# Shaping a nanobody against a Bacillota DUF86 protein

The target, a DUF86 domain-containing protein from Bacillota: MIEMIKKELDILEKYTEILSVAYTYDEEAFIHEPLIYGGAERFIILGLKSIVDVCRMVIDYCNFKRTDDYREMIRTLEYKKVYPSWLSESLVKNIKYIFTLKYDYLKYMNKKELYTLLEEIIRDFRHFKKYVLEYIV

The starting binder, a 115-residue nanobody: QVQLVESGGGLVQAGGSLRLSCAASGFTVSDYSIAWYRQAPGKEREWVAAISRGGSLTKYADSVKGRFTISRDNAKNTVYLQMNSLKPEDTAVYYCYVNIGGKYWGQGTQVTVSA

Backbone model:
């Protein structure tokens, strides 16, 4: 179980590395490069899904109260002191992007908003890995 | 204090090679993705190459793929850009860049490629 959690955290780190390279573009270059902002959008979604999967695995491993609600999964780890409230609040706010990047999202996506989100997402993914590893090891 | 200092620029004939260095201080280069940009006279600054904090992912602009290689030496806290098969259109001021809660640029180093 711990090895499966570590493997998923390594996958999250790979997504985070991709996002961090995308963030080396300045905002003007980013918003005019569909392969870059499209890639960033996709790896944000994949990273958030990895976080949910890790939350589920930690809940199962530690015998915490099970839930199917992603926000509750994230909050459960906060309540169990796996990570501080600031990280939980940011992840809960941003979990919506798993759902809002669906049908017709690309028509309404503000590319400047996506760019602004990158710094926060990279910070959160790195801290999530750090805190979960410290808790399970 | 975050600081980036580029070096290694100069005048070179077309087909030649140069290696640029970006010495970092005030942060550890292996903790962040680092990019090289360039700016030719009368043009906007353009992204050239980047290396991920783990070093396992490198990316290049199409115009430099196969000719340029980004790397780093963590012991020296330095990022490099090896530029081979240089062309006159590679003439520019080259900058290194990091975003670590703020955008930081080096002073730049001039690369001039003569025909």
């Amino acid at each position: 179980m711990i090895e499966m959690i570590k493997k998923e955290l390594d996958i999250l780190e790979k997504y985070t590395e991709i996002l961090s390279v995308a963030y080396t573009y300045d905002e003007e270059a980013f918003i005019h490069e569909p392969l870059i902002y499209g890639g960033a959008e996709r790896f944000i979604i994949l990273g958030l899904k990895s976080i949910v999967d890790v939350c589920r695995m930690v809940i199962d491993y530690c015998n915490f109260k099970r839930t199917d609600d992603y926000r509750e999964m994230i909050r459960t780890l906060e309540y169990k002191k796996v990570y501080p409230s600031w990280l939980s609040e940011s992840l809960v706010k941003n979990i919506k992007y798993i759902f809002t990047l669906k049908y017709d999202y690309l028509k309404y996506m503000n590319k400047k908003e996506l760019y602004t989100l990158l710094e926060e997402i990279i910070r959160d993914f790195r801290h999530f890995k750090k805190y979960v590893l410290e808790y399970i090891v | 204090q975050v600081q980036l200092v580029e070096s290694g620029g100069g005048l070179v004939q077309a087909g030649g090679s140069l290696r640029l260095s970006c010495a970092a201080s005030g942060f550890t280069v292996s903790d962040y993705s680092i990019a090289w940009y360039r700016q030719a006279p009368g043009k906007e600054r353009e992204w050239v190459a980047a290396i991920s904090r783990g070093g396992s992912l490198t990316k290049y602009a199409d115009s430099v793929k196969g000719r340029f290689t980004i790397s780093r030496d963590n012991a020296k806290n330095t990022v490099y850009l090896q530029m081979n098969s240089l062309k006159p259109e590679d003439t520019a001021v080259y900058y290194c860049y990091v975003n670590i809660g703020g955008k930081y640029w080096g002073q730049g180093t001039q690369v001039t490629v003569s025909a």

The site is mostly helical, spanning target E13 to T24, loop residues Y25 and D26, and the more distant I36, E119 and R126. Numbering runs sequentially along each chain, not by an antibody scheme. Every structure here is predicted, and each mutation's effect is inferred from those predictions rather than measured. Each round mutates the binder's parent sequence, meaning the best design so far.

## The CDR1 and CDR2 loops

We begin with D31→K in CDR1 and A50→Y in CDR2. The starting binder has no reliable placement on the target, so neither old residue has known partners. Would the pair change predicted binding relative to the parent sequence? Yes, it binds more weakly in the model. The variant cannot be placed reliably either, so no contact explains the loss, and both mutations are dropped.

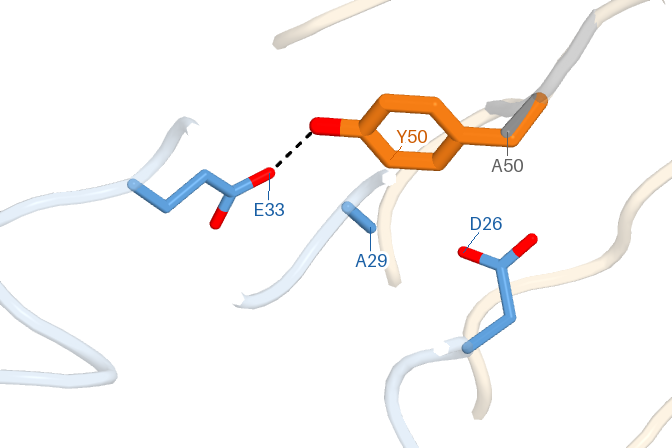
A50→Y near target D26, A29 and E33, with the old binder laid onto the new pose, the old side chain gray, the new one orange and target residues blue. In every panel, a dashed line is a polar contact in that particular model; some don't hold up in repeat predictions, and the text doesn't count them.

L57→Y changes a CDR2 leucine, also without known partners. If this variant were made, would it be expected to lose grip? No, its predicted grip tightens greatly, and it becomes the parent sequence. The binder now has a credible pose, with Y57 lying against target I18 and V21. A broad aromatic ring probably covers these hydrophobic helix residues better than leucine can.

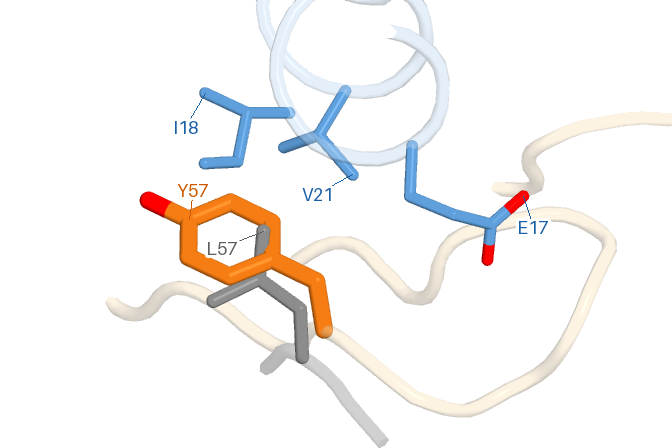
L57→Y with target E17, I18 and V21.

S52→R replaces a CDR2 serine that rests against target E17 and hydrogen-bonds to it. As a quick check, is that a predicted gain, loss or wash? A large loss. The binder no longer settles into a dependable pose. Arginine could in principle pair with the glutamate, but there is probably no room for so long a side chain.

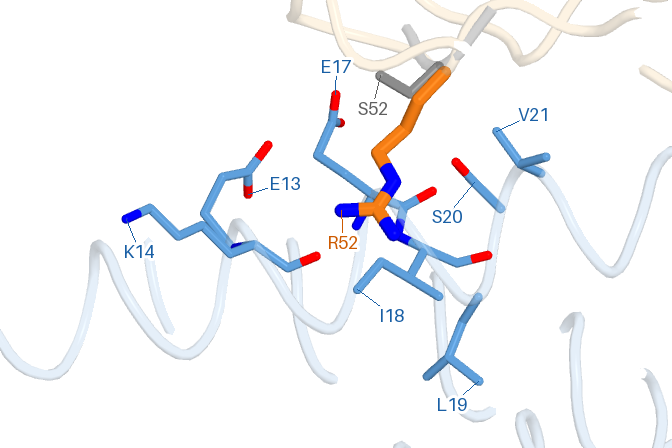
S52→R, laid onto the earlier design's pose, with target E17, I18, S20 and V21.

S52→I alters the same serine beside target E17. Can you tell whether this variant is predicted to bind less or more avidly than the parent sequence? Far less avidly, and its placement becomes uncertain. Isoleucine removes the hydroxyl and adds branched bulk next to a charged group, and either could be costly.

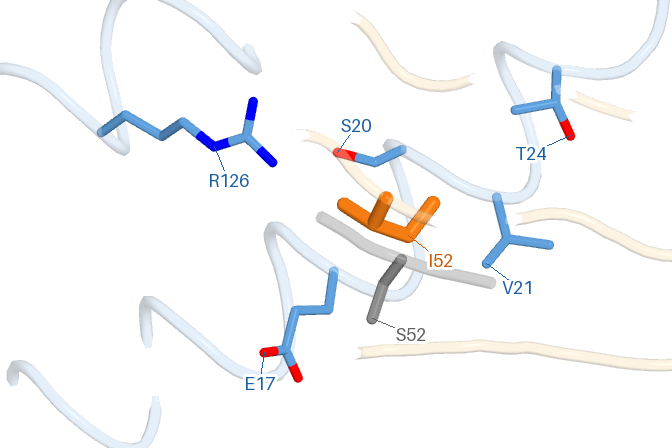
S52→I with target E17, S20 and V21.

S33→I changes a CDR1 serine that touches target S20 and forms a hydrogen bond with it. Would modelled binding differ from that of the parent sequence? Yes, it is much weaker. No trustworthy pose remains, which suggests that position 33 sits too close to the helix for isoleucine.

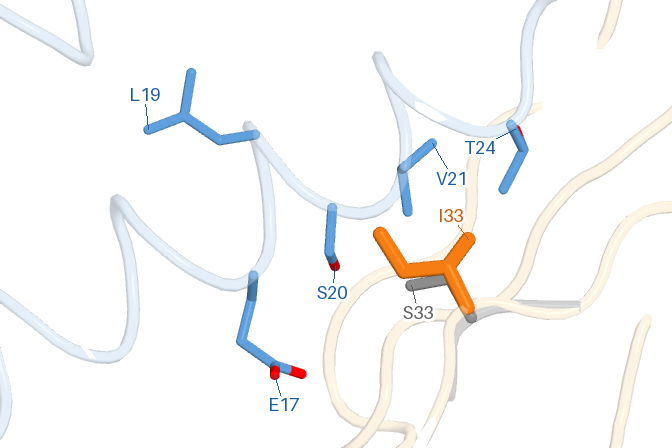
S33→I, laid onto the earlier design's pose, with target S20, V21 and T24.

S33→Y swaps that partner of target S20 for an aromatic residue that still carries a hydroxyl. Would the binder lose grip in the model? Yes, it loosens sharply, and the pose is again unresolved. Tyrosine holds its hydroxyl much farther from the backbone than serine does, and its ring probably crowds the helix.

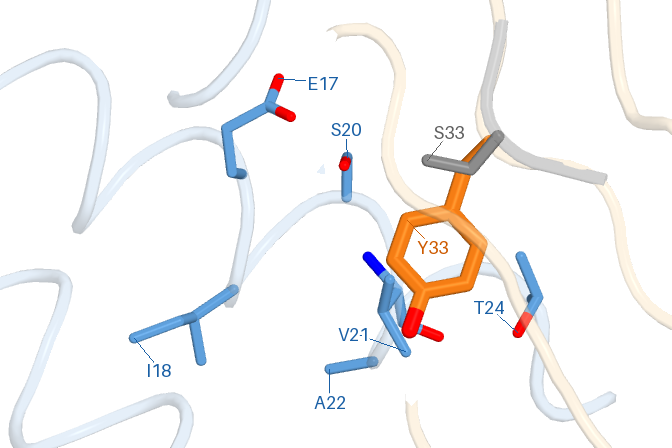
S33→Y, laid onto the earlier design's pose, with target S20, V21 and T24.

## The CDR3 edge

K103→Y replaces a CDR3 lysine that only grazes target E27. Does the prediction show a gain, a loss or a wash? A large loss, with no convincing placement left. So faint a contact does not explain the result, although the positive charge may help near an acidic surface.

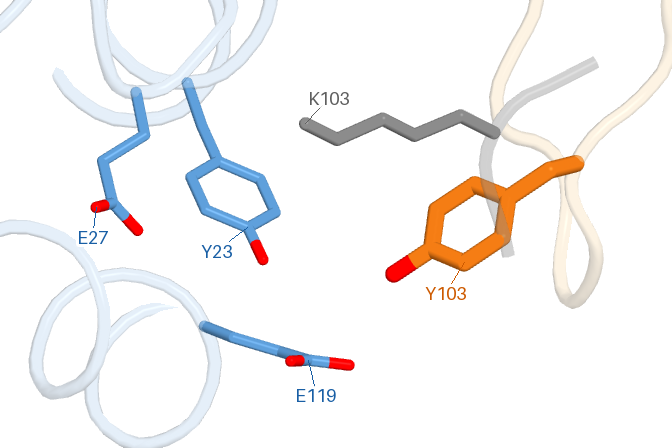
K103→Y with target Y23, E27 and E119.

## Around target E17 and R126

G54→T adds a side chain to a CDR2 glycine whose backbone hydrogen-bonds to target E17. Would you expect less or more avid binding? The prediction is more avid, and T54 joins the parent sequence. Threonine keeps the backbone bond, adds another hydrogen bond to E17 and nestles against it. Nearby, binder R53 gains a salt bridge to E17, while binder G55 loses its backbone bond to that residue. The net benefit plausibly comes from surrounding the glutamate more fully.

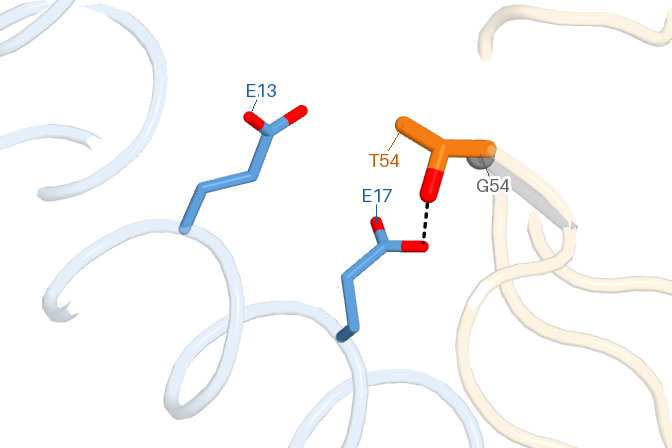
G54→T with target E13 and E17.

The next round combines S33→A with R53→E. Binder S33 hydrogen-bonds to target S20, while binder R53 forms salt bridges with target E13 and E17 but also lies against the like-charged R126. Would the pair alter predicted binding? Yes, it is stronger, and both mutations enter the parent sequence. A33 gives up the hydrogen bond and fits against target S20 and V21. E53 forms a salt bridge with R126 and a hydrogen bond with S20, though it presses against the like-charged E17. This round alone cannot divide the credit.

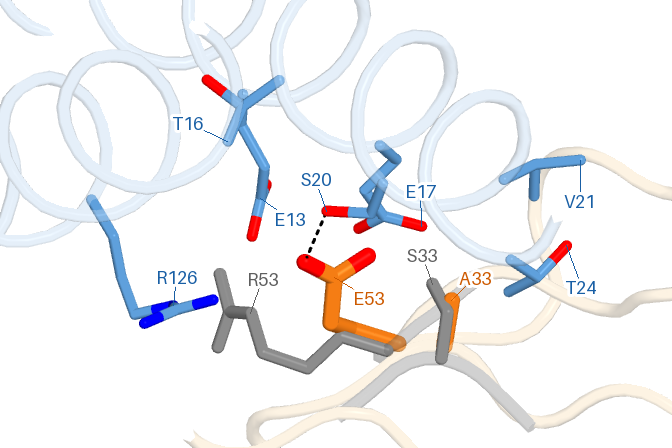
R53→E and S33→A with target E13, E17, S20, V21 and R126.

I34→R comes with S52→A. Binder I34, in CDR1, just brushes target T24, and S52 hydrogen-bonds to target E17. If this variant were made, would its predicted grip slip? Yes, it loosens, so neither mutation is kept. R34 remains marginal to T24, and A52 still touches E17 but cannot hydrogen-bond to it. The missing bond is a plausible cause, though the arginine may contribute. The pose survives, consistent with position 52 having room only for small residues.

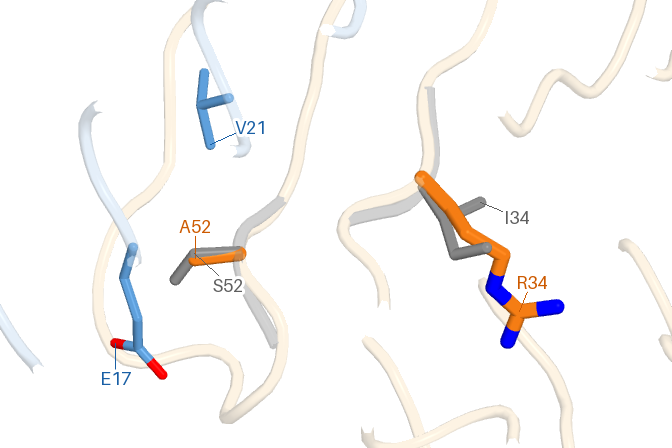
S52→A and I34→R with target E17 and V21.

A35→G is paired with E53→N. Binder A35 sits against target T24, and E53 links to target R126 and S20. Is this a computed gain, loss or wash? A loss. G35 scarcely reaches T24, and N53 hydrogen-bonds to target E17 in place of the links to R126 and S20. Binder K59 also loses contact with target Y25. Lost packing and lost charge pairing could both matter, and their shares are unknown.

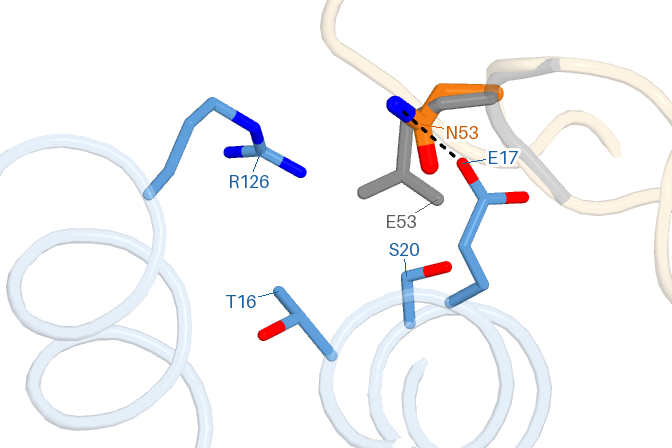
E53→N with target T16, E17, S20 and R126.

E53→R exchanges the partner of target R126 and S20 for the original arginine, leaving A33 in place. Would you say the modelled variant binds less or more avidly than the parent sequence? Less avidly, so E53 stays. Arginine recovers its salt bridges to target E13 and E17 but again lies against R126. This comparison isolates glutamate as the better residue here, probably because complementing R126 and bonding to S20 outweigh pairing with the acidic residues.

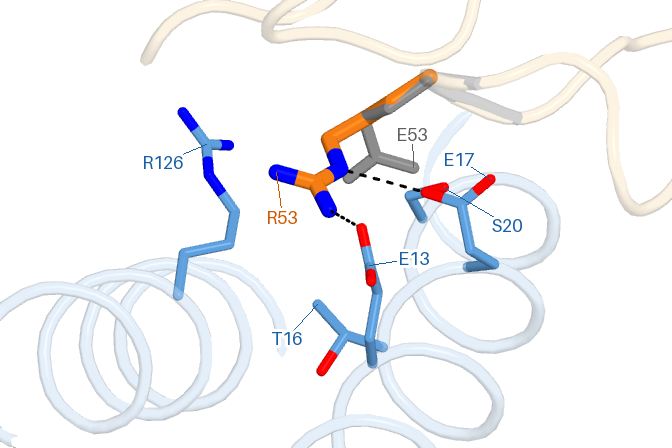
E53→R with target E13, E17, S20 and R126.

## Along the helix from target E17 to T24

S52→I returns, now in a parent sequence carrying A33, E53 and T54, where the serine still hydrogen-bonds to target E17. Would it make a difference to predicted binding here? Yes, binding is far weaker, and the model cannot settle on a pose. The changed neighbours apparently make no extra room for isoleucine.

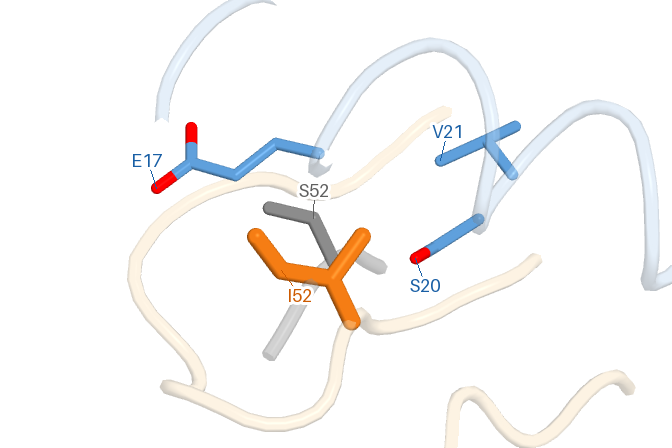
S52→I with target E17, S20 and V21.

A33→L accompanies I51→V. Binder A33 contacts target S20 and V21, whereas I51, in CDR2, only skims V21. Would the variant be expected to lose grip? Yes, a great deal, and its placement becomes unreliable. Crowding by leucine would fit the earlier results at position 33, but the effect of V51 cannot be separated out.

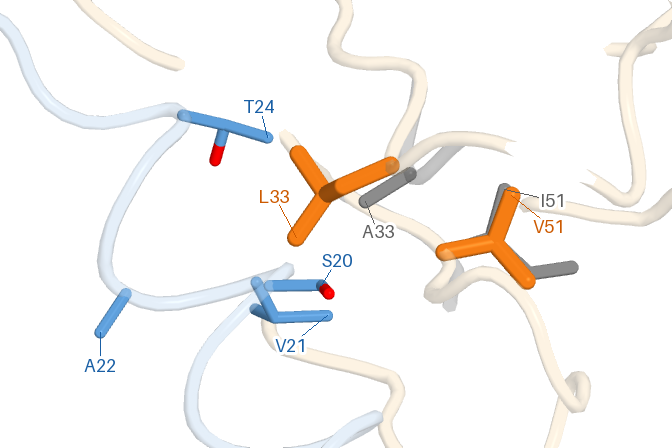
A33→L and I51→V, laid onto the earlier design's pose, with target S20, V21 and T24.

S52→Y puts a ring where serine bonds to target E17. What does the model suggest: gain, loss or wash? A heavy loss, with no dependable pose. Arginine, isoleucine and tyrosine differ widely in chemistry, yet all disrupt the complex from this position, pointing to size as the shared problem.

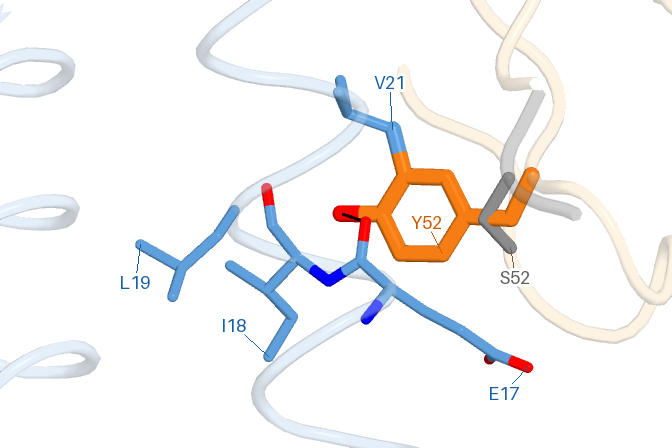
S52→Y with target E17, I18 and V21.

A33→N places a polar amide where alanine meets target S20 and V21. Can you say whether predicted binding is less or more avid? Much less avid, and the binder's position is left in doubt. Asparagine could offer S20 a hydrogen bond, as serine did, but even its modest size seems too much.

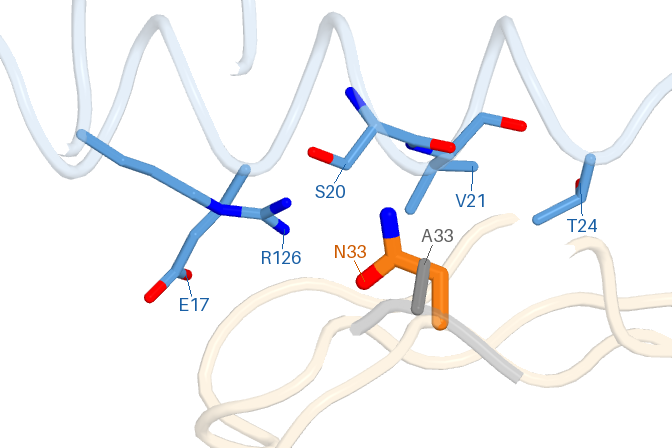
A33→N with target E17, S20 and V21.

A33→Y is combined with Y57→M. Binder A33 lies against target S20 and V21, and Y57 covers target I18 and V21. Would the computed binding depart from that of the parent sequence? Yes, it is much weaker, with no credible pose. Tyrosine at 33 was already damaging alone and could account for this, so we learn little about methionine at 57.

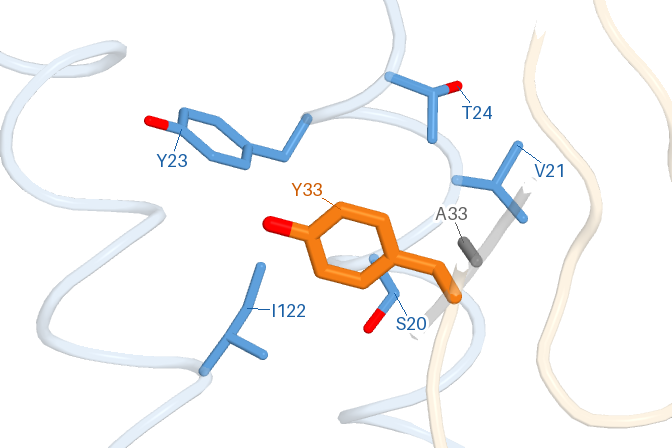
A33→Y with target S20, V21, Y23 and T24.

I34→F enlarges the CDR1 residue that lightly touches target T24. If it were made, would the binder be predicted to lose grip? No, its grip stays about the same, and the parent sequence keeps I34. Phenylalanine makes equally little contact with T24, probably because this side chain points into the nanobody.

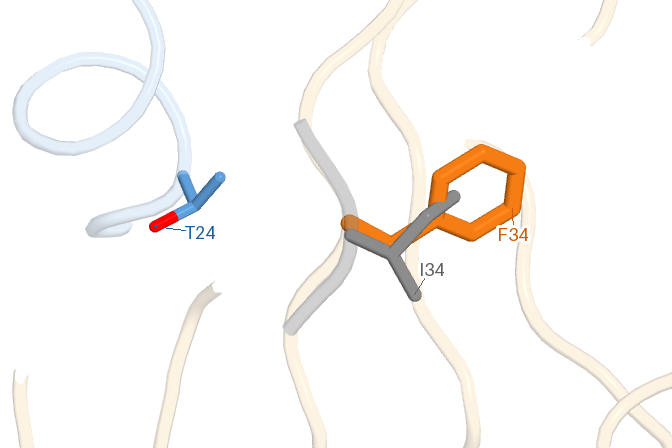
I34→F with target T24.

## The whole interface

The best design carries S33→A, R53→E, G54→T and L57→Y, and is predicted to bind far better than the starting nanobody, in a well-defined pose.

Its sequence: QVQLVESGGGLVQAGGSLRLSCAASGFTVSDYAIAWYRQAPGKEREWVAAISETGSYTKYADSVKGRFTISRDNAKNTVYLQMNSLKPEDTAVYYCYVNIGGKYWGQGTQVTVSA

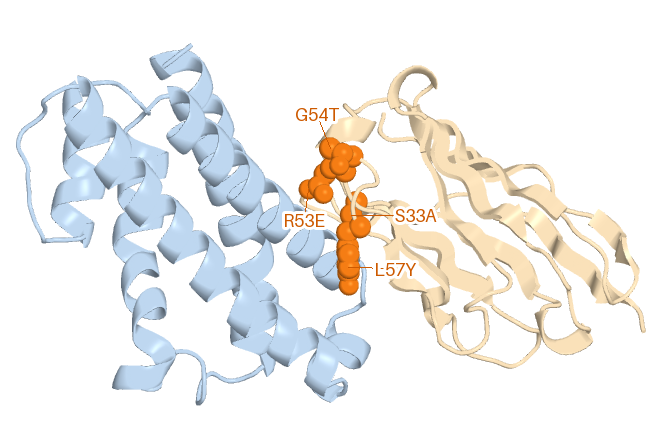
The final complex, with the target pale blue, the binder pale orange and the side chains that differ from the start as orange spheres.

The predictions favor an aromatic residue at binder position 57, where tyrosine covers target I18 and V21. They favor small hydroxyl-bearing residues around target E17, supplied by binder S52, T54 and S56, and glutamate over arginine at 53 to meet target R126 and S20. The backbone of binder D31 also hydrogen-bonds to R126.

Close to the helix, the modelled interface uses small side chains: binder A33 against target S20 and V21, A50 against V21 and T24, and A35 against T24. Other binder residues complete the contact, though none was varied. Y37 bonds to the backbone of target T24 and D26, W47 bonds to T24 and touches Y25, K59 meets Y25 and I36, Y97 meets T24, and N99 meets Y23.

Above all, the predictions argue against anything larger than serine at binder positions 33 and 52, however suitable its chemistry looks. They also disfavor trading K103 for tyrosine, while phenylalanine at 34 offers no clear benefit.